# Substitutions in a nanobody against a glyoxalase-like protein

The target was a glyoxalase-like domain-containing protein from Pseudomonadota.

Target sequence: MSPLPLPSAVVFAKDVARLAAFYEAVAGLVARERAADHVVLETPGFQLVVHGLPKRVAAAIEIGVPPRVREDVPIKLALPVASIAEARRQAAALGGRIAPPARAWEARGFRACDGHDPEGNVFQVRETAGG

Starting nanobody, numbered sequentially along the chain: QVQLQESGGGLVQPGGSLRLSCAASGFTSDSDLSSWVRQAPGEGREWVSFITPTKGKTYYADSVKGRFTIARDNVKNTLYLLMDSLKSDDTAVYYCAKYVEDSSGDYTWYWGQGTQVTVSS

Predicted starting complex, target first:
Amino acid sequence: MSPLPLPSAVVFAKDVARLAAFYEAVAGLVARERAADHVVLETPGFQLVVHGLPKRVAAAIEIGVPPRVREDVPIKLALPVASIAEARRQAAALGGRIAPPARAWEARGFRACDGHDPEGNVFQVRETAGG
Amino acid sequence: QVQLQESGGGLVQPGGSLRLSCAASGFTSDSDLSSWVRQAPGEGREWVSFITPTKGKTYYADSVKGRFTIARDNVKNTLYLLMDSLKSDDTAVYYCAKYVEDSSGDYTWYWGQGTQVTVSS
């Protein structure tokens, strides 16, 4: 049977290079393709596409430092990481944030913590819960 | 006490060059200076460039790519922004930033006072 396409999400970005760099560093994703208007990031079994907004739309959007967190969207990307503590350090260095350890929780064999990227998109990181 | 000190701004003609510096002192941790942001009159802050803490990869806003270069000197604990081919749209106050882990495990950002860059004929 011919393989189905990988499960994928698309994150739209005002600044493709910045947002792609964030997810590469924070979640250890590997760039499969880099183009002017998108980057394809990959982990086994999943692709994350960071795709530029149309230039006219991107020019009309202002993203602050720190960004406004987009709490009103119905979908949250959840990414496995080797260490939430290291992901938290990387997120801060790159203009995002992962919430402090007191906000982490455990479920279904993992620890999880929420954060946002440098454009204010909410995401979650997950690490294997130790024993 | 902790301080970030930006310097190197000034008045320059279009097409000119400047080198900004950011020195950090008084910090008890070795977290890296990582980024430059700018704020033009009447606008919000805009990121300009950053450098990753481990591998030192550099990234630039589209508006400055190919004209600006970020560099970090870990021996001097100094961050630089080399600006070439300056345009009037680059007129802004430029800030560097450093992050430090606090006692709760959250990260606090420290910003300098900024250095004014004015590009005018």
């Amino acid at each position: 049977m011919s393989p189905l396409p990988l499960p994928s999400a698309v994150v739209f970005a005002k600044d493709v290079a910045r947002l792609a760099a964030f997810y590469e560093a924070v979640a250890g994703l590997v760039a499969r393709e880099r183009a002017a208007d998108h980057v394809v990031l990959e982990t086994p079994g999943f692709q994350l596409v960071v795709h530029g907004l149309p230039k006219r739309v991107a020019a009309a959007i202002e993203i602050g430092v720190p960004p406004r967190v987009r709490e009103d969207v119905p979908i949250k990307l959840a990414l496995p990481v080797a260490s939430i503590a290291e992901a938290r350090r990387q997120a801060a260095a790159l203009g995002g944030r992962i919430a402090p350890p007191a906000r982490a929780w455990e479920a279904r064999g993992f620890r999880a913590c929420d954060g946002h990227d440098p454009e204010g998109n909410v995401f979650q990181v997950r690490e294997t819960a130790g024993g | 006490q902790v301080q970030l000190q930006e310097s190197g701004g000034g008045l320059v003609q279009p097409g000119g060059s400047l080198r900004l510096s950011c020195a950090a002192s008084g910090f008890t941790s070795d977290s890296d200076l990582s980024s430059w942001v700018r704020q033009a009159p009447g606008e919000g802050r805009e990121w300009v460039s950053f450098i990753t803490p481990t591998k030192g990869k550099t990234y630039y806003a589209d508006s400055v790519k190919g004209r600006f270069t970020i560099a970090r000197d870990n021996v001097k604990n100094t961050l630089y922004l080399l600006m070439d081919s300056l345009k009037s749209d680059d007129t802004a106050v430029y800030y560097c930033a450093k992050y430090v882990e606090d006692s709760s495990g959250d990260y606090t950002w420290y910003w300098g006072q900024g250095t004014q860059v004015t590009v005018s004929s």

All structures and binding effects were computed rather than measured.

## Step 1: T52V/K57R/D106A

The predicted outcome of T52V/K57R/D106A was a large loss of binding, so the starting design remained the baseline. Binder D106, in CDR3, had formed a salt bridge with target R97 and rested against P100. In CDR2, T52 had grazed target L94, and K57 had sat near target R34. The variant could not be placed reliably. Losing the salt bridge was a plausible cause, though not an isolated one.

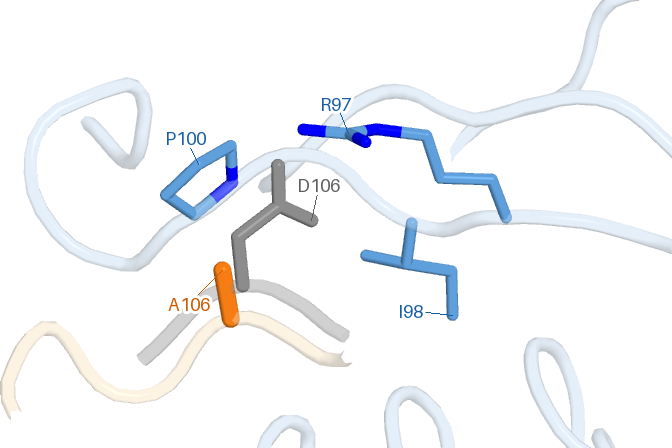
D106A, with the old side chain gray, the new one orange, and target R97, I98 and P100 blue. Here and below, any dashes link polar atoms that lie close in one sampled model; the text counts only contacts that most of the models share.

## Step 2: K57R

The K57R variant was predicted to bind about as well as the baseline and was not kept. Arginine formed a salt bridge with target E24, and binder R45 gained a hydrogen bond to the backbone of target V65. The positive target R34 remained nearby, perhaps offsetting the attraction.

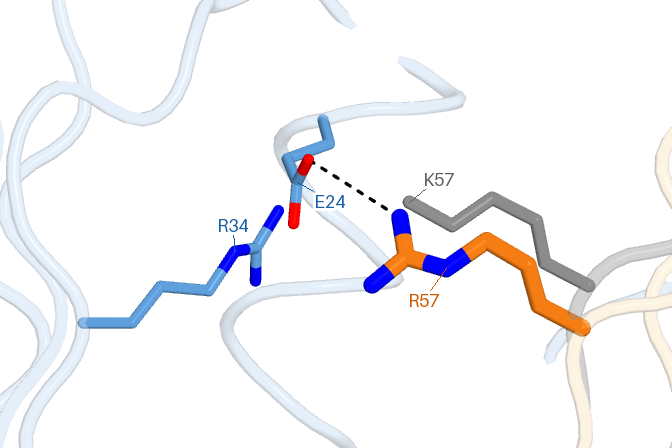
K57R beside target E24 and R34.

## Step 3: Y59I/W109L

For modelled binding, Y59I/W109L was beneficial, and it became the baseline. In CDR2, Y59 had touched target A21, whereas I59 met both A17 and A21. A compact, branched side chain may have suited these helical alanines better. In CDR3, L109 gave up the tryptophan's contacts with target A92 and A93, while binder K57 gained a salt bridge with target E24. Neither substitution could be credited alone.

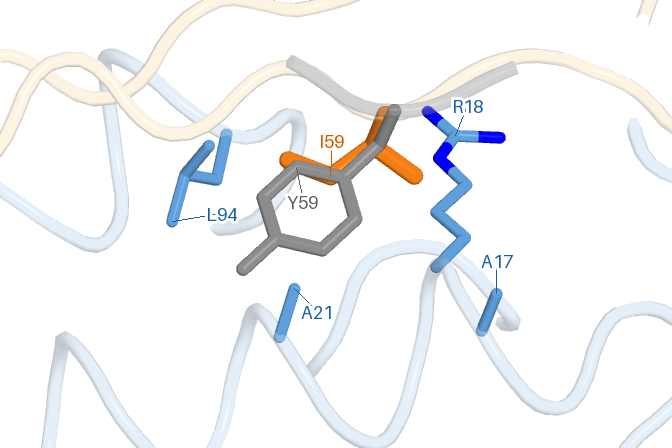
Y59I beside target A17, R18, A21 and L94.

## Step 4: K57R

On the new baseline, K57R brought no real change in predicted binding and was set aside. Lysine already paired with target E24 near R34, and arginine reproduced that arrangement.

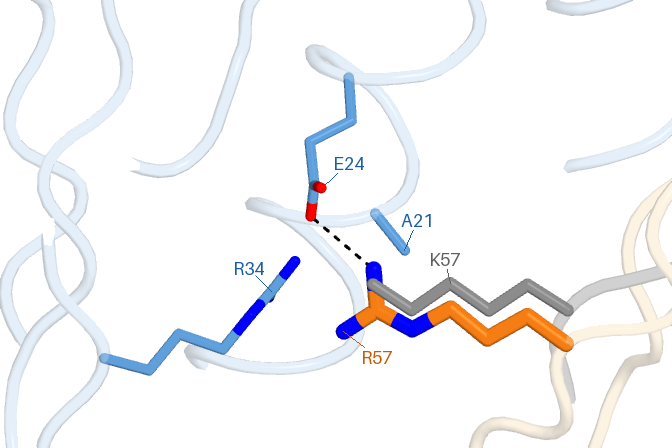
K57R with target A21, E24 and R34.

## Step 5: S34M/I59Y/S104T

The S34M/I59Y/S104T variant was a worse predicted binder than the baseline and was dropped. In CDR1, methionine could not replace the serine's hydrogen bond to the backbone of target A93. Binder Y59 lost target A17, and T104 only brushed target P100 and P101. Binder T52, P53 and T54 also lost contacts along the target helix spanning R89 to L94, suggesting a disturbed CDR2 fit.

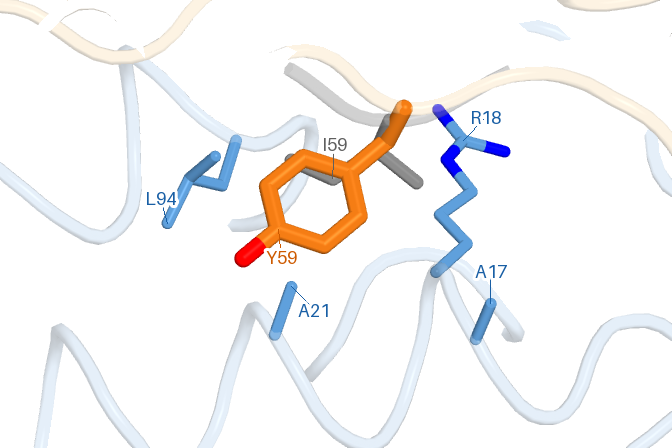
I59Y near target A17, R18, A21 and L94.

## Step 6: F50L

F50L was beneficial to computed binding and was carried forward. This CDR2 residue kept target L94 but released R18. Framework R45 gained a backbone-to-backbone hydrogen bond with target V65, while binder S34 and T54 lost their hydrogen bonds to target A93 and R89. The smaller leucine may have let the nanobody settle differently while preserving a hydrophobic contact.

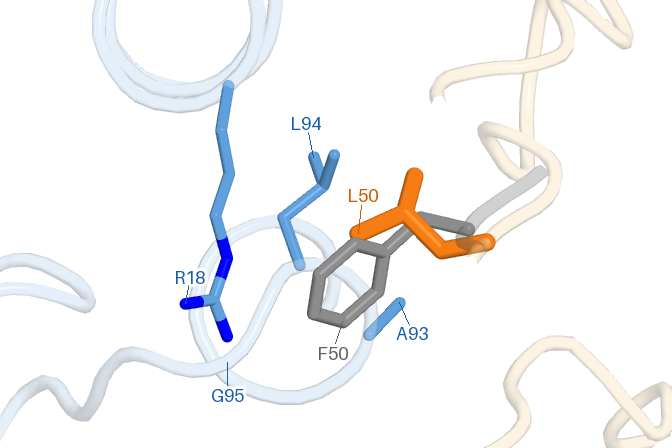
F50L with target R18, A93, L94 and G95.

## Step 7: D32P/K57R/Y99V

The outcome of D32P/K57R/Y99V was a predicted gain in binding, and all three entered the baseline. In CDR3, valine covered target A92 and A93 as tyrosine had, with less bulk. P32 lightly touched target R89 and may have stiffened CDR1. Binder R57 supplied a salt bridge to target E24, which lysine no longer made in the preceding baseline. Their separate contributions were unresolved.

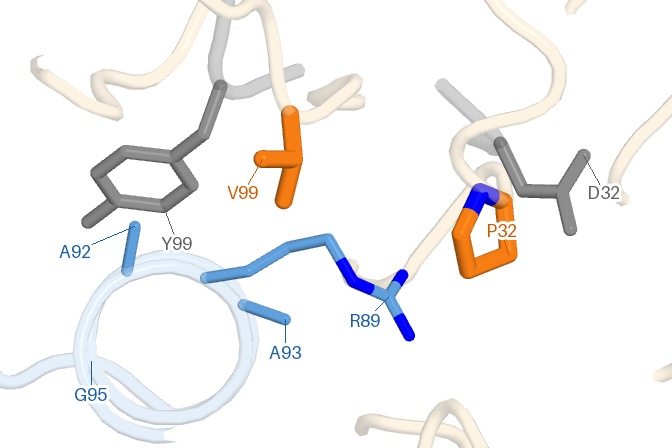
Y99V and D32P with target R89, A92, A93 and G95.

## Step 8: P53V

The P53V variant was modelled as about equal to the baseline, which kept its proline. That CDR2 residue lay against target Q90, A93 and L94, whereas valine only skimmed R89, Q90 and A93. Close packing here appeared dispensable.

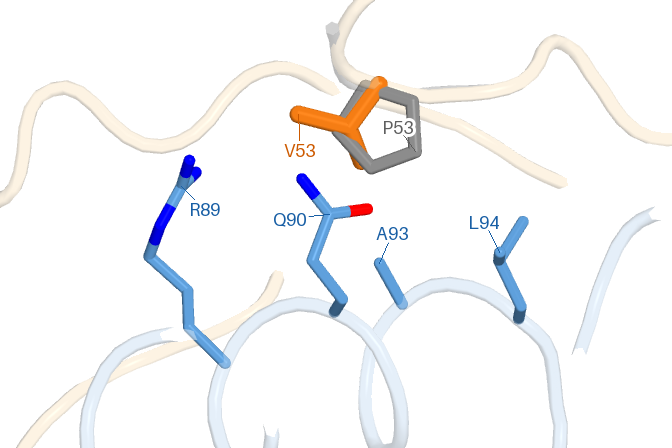
P53V beside target R89, Q90, A93 and L94.

## Step 9: S34M/I59Y

For predicted binding, S34M/I59Y was strongly detrimental, and it was discarded. Binder M34 contacted target A93, and Y59 traded target R18 for a hydrogen bond to E24. Meanwhile, binder V37, T52 and P53 lost their respective contacts with target V65, L94 and A93. The two larger side chains may have made local contacts at the expense of the wider fit.

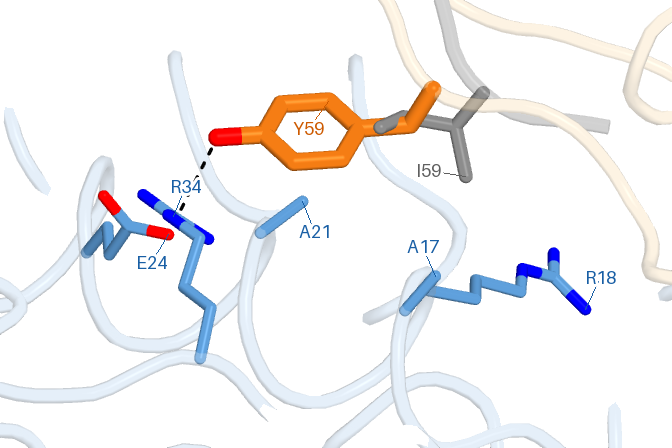
I59Y among target A17, R18, A21, E24 and R34.

## Step 10: R57K/I59P

R57K/I59P produced a loss of computed binding, leaving the baseline unchanged. Lysine still touched target E24 but without the salt bridge, and proline retained target A17 and R18 but lost A21. Proline also lacks a backbone amide hydrogen and may have strained this part of CDR2.

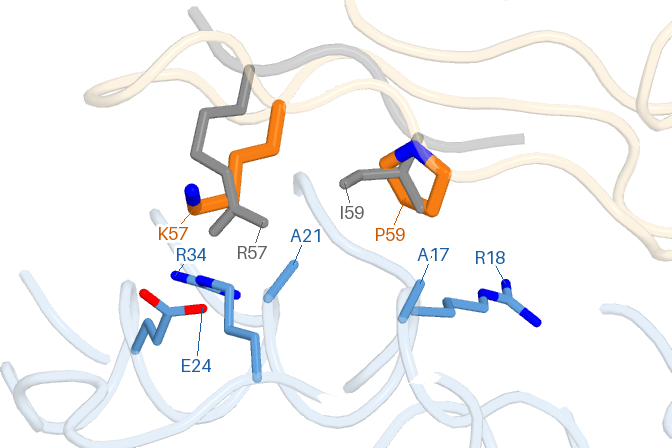
I59P and R57K with target A17, R18, A21, E24 and R34.

## Step 11: T54Y/G105A/L109Y

The T54Y/G105A/L109Y variant was predicted to bind worse than the baseline and was not adopted. Binder position 54 switched its hydrogen bond from target Q90 to R89 and lay against both. In CDR3, A105 met target P101, and Y109 hydrogen-bonded to the backbone of target A92. Although binder P53 lost target Q90, contacts were mostly gained and did not explain the result.

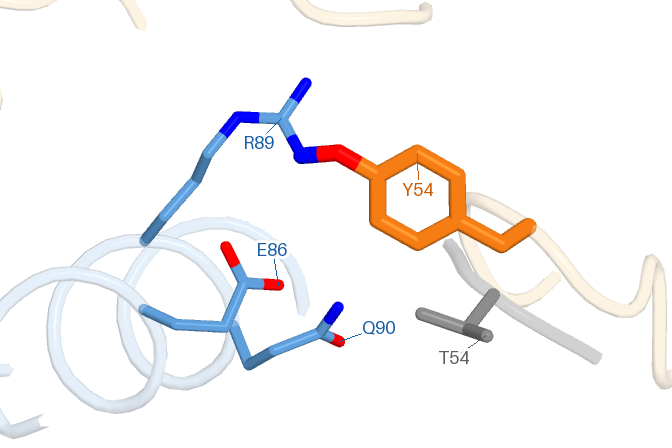
T54Y near target E86, R89 and Q90.

## Step 12: R57G

As far as modelled binding went, R57G was neutral, and arginine stayed. Glycine removed both the attraction to target E24 and the like-charge approach to R34, which may have roughly cancelled. Other CDR2 contacts with target Q90, A93 and L94 disappeared, while binder S31 gained a hydrogen bond to target R89.

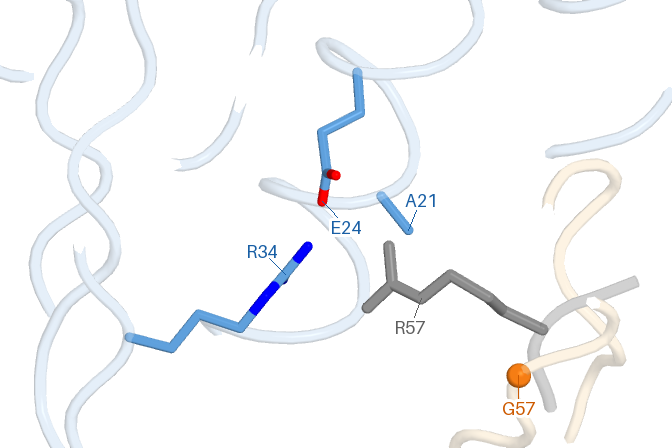
R57G beside target A21, E24 and R34.

## Step 13: S104P/Y107H

The predicted outcome of S104P/Y107H was weaker binding, and the pair was dropped. In CDR3, Y107 had lain against target R88 and R89, but the smaller histidine reached only R89. Binder position 104 grazed target P101 either way. Reduced aromatic packing, a proline-constrained loop, or both could have been responsible.

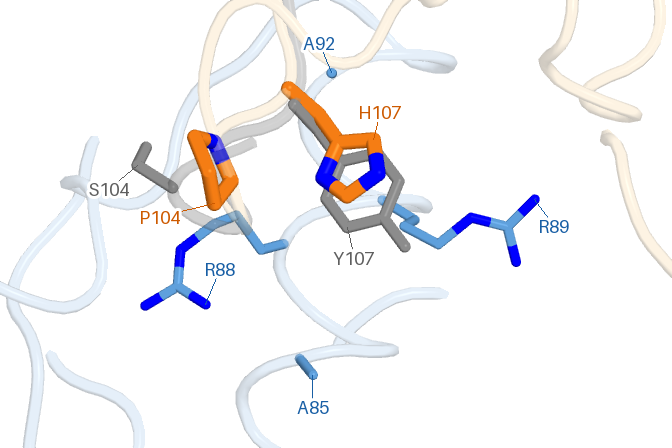
Y107H and S104P with target A85, R88, R89 and A92.

## Step 14: R57K/I59Y/V100A

The R57K/I59Y/V100A variant was a far worse predicted binder than the baseline and was discarded. Binder K57 lost the salt bridge to target E24, and Y59 lost target R18. Binder position 100 had no lasting target contact before or after. Since position 57 had tolerated even glycine, tyrosine was the likelier cause, although V100A could have altered CDR3 indirectly.

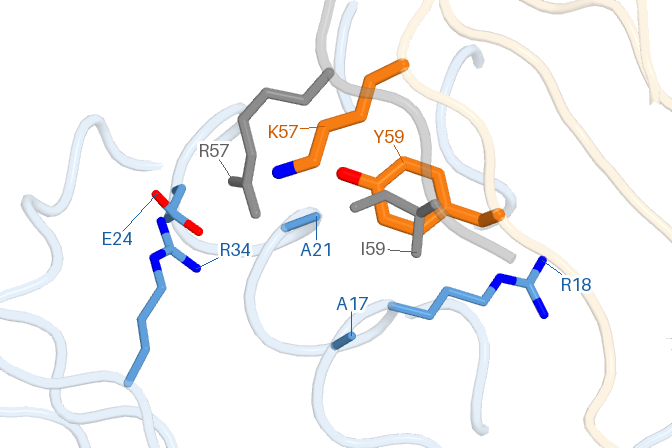
I59Y and R57K with target A17, R18, A21, E24 and R34.

## Step 15: L50F/V99Y

L50F/V99Y was detrimental to computed binding, so the aliphatic residues stayed. Binder F50 added target R18 and G95 to its L94 contact, while Y99 touched the same target alanines as valine, A92 and A93. The extra contacts did not explain the loss, but it agreed with step 6 in suggesting that aromatic bulk fitted less well.

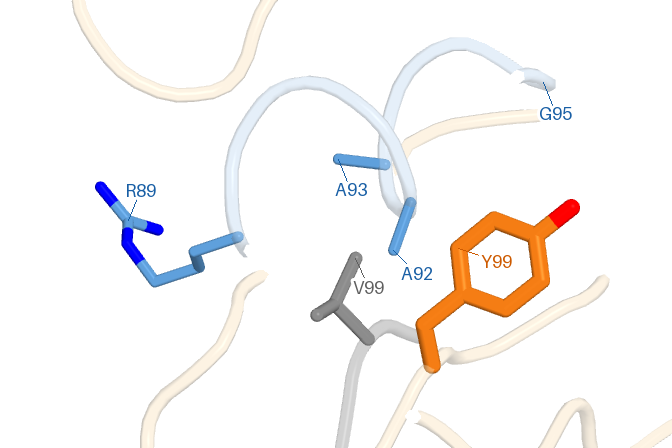
V99Y near target R89, A92, A93 and G95.

## Step 16: R57E

R57E gave no real change in predicted binding and was not kept. Glutamate lost the salt bridge to target E24 and found no stable partner, not even target R34. Tolerance of a reversed charge suggested that this position contributed little overall.

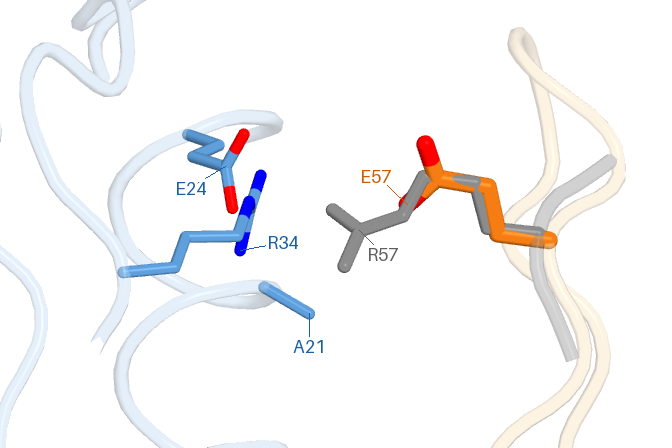
R57E with target A21, E24 and R34.

## Step 17: D106W

The D106W variant was modelled as a worse binder than the baseline, which kept its aspartate. Tryptophan lay against target R97, A99 and P100 but could not form the salt bridge to R97, and binder T52 lost target L94. Added nonpolar surface apparently did not make up for the charge pair.

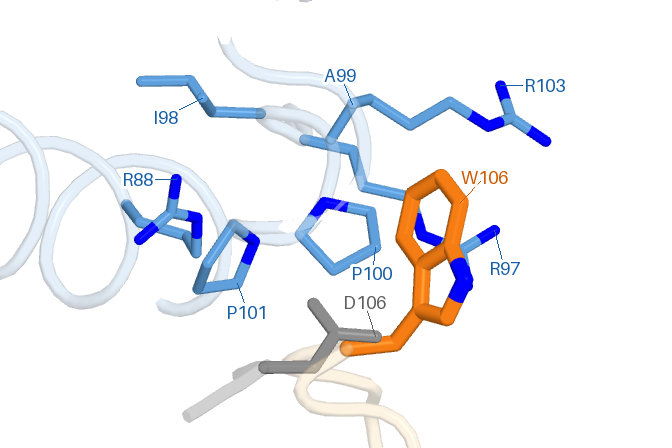
D106W among target R88, R97, I98, A99, P100, P101 and R103.

## The final design and what the target favored

The best design came from step 7 and carried D32P/F50L/K57R/Y59I/Y99V/W109L. It was predicted to bind far better than the start, with a confidently modelled interface.

Final sequence: QVQLQESGGGLVQPGGSLRLSCAASGFTSDSPLSSWVRQAPGEGREWVSLITPTKGRTIYADSVKGRFTIARDNVKNTLYLLMDSLKSDDTAVYYCAKVVEDSSGDYTLYWGQGTQVTVSS

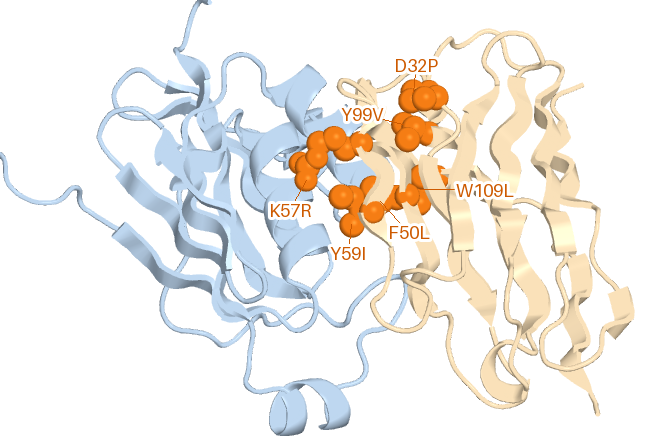
The final complex, with the target pale blue, the binder pale orange, and side chains that differ from the start as orange spheres.

The predictions favored compact aliphatic side chains against the target's helices: binder I59 on target A17, R18 and A21, L50 on target L94, and V99 on target A92 and A93. Of these, only leucine's benefit was isolated. In CDR3, they favored an acidic D106 opposite target R97 and, less certainly, an aromatic Y107 across target R88 and R89. Framework V37, R45 and W111 met target V65, and W47 met target D15 and R18, but none was varied.

Binder position 57 tolerated either charge or none, and position 53 accepted valine. The predictions argued against phenylalanine at 50 and against removing the charge at 106. They also disfavored combinations containing methionine at 34, tyrosine or proline at 59, or added bulk at 54, 105 and 109. Larger side chains often made new contacts with this target while lowering predicted binding.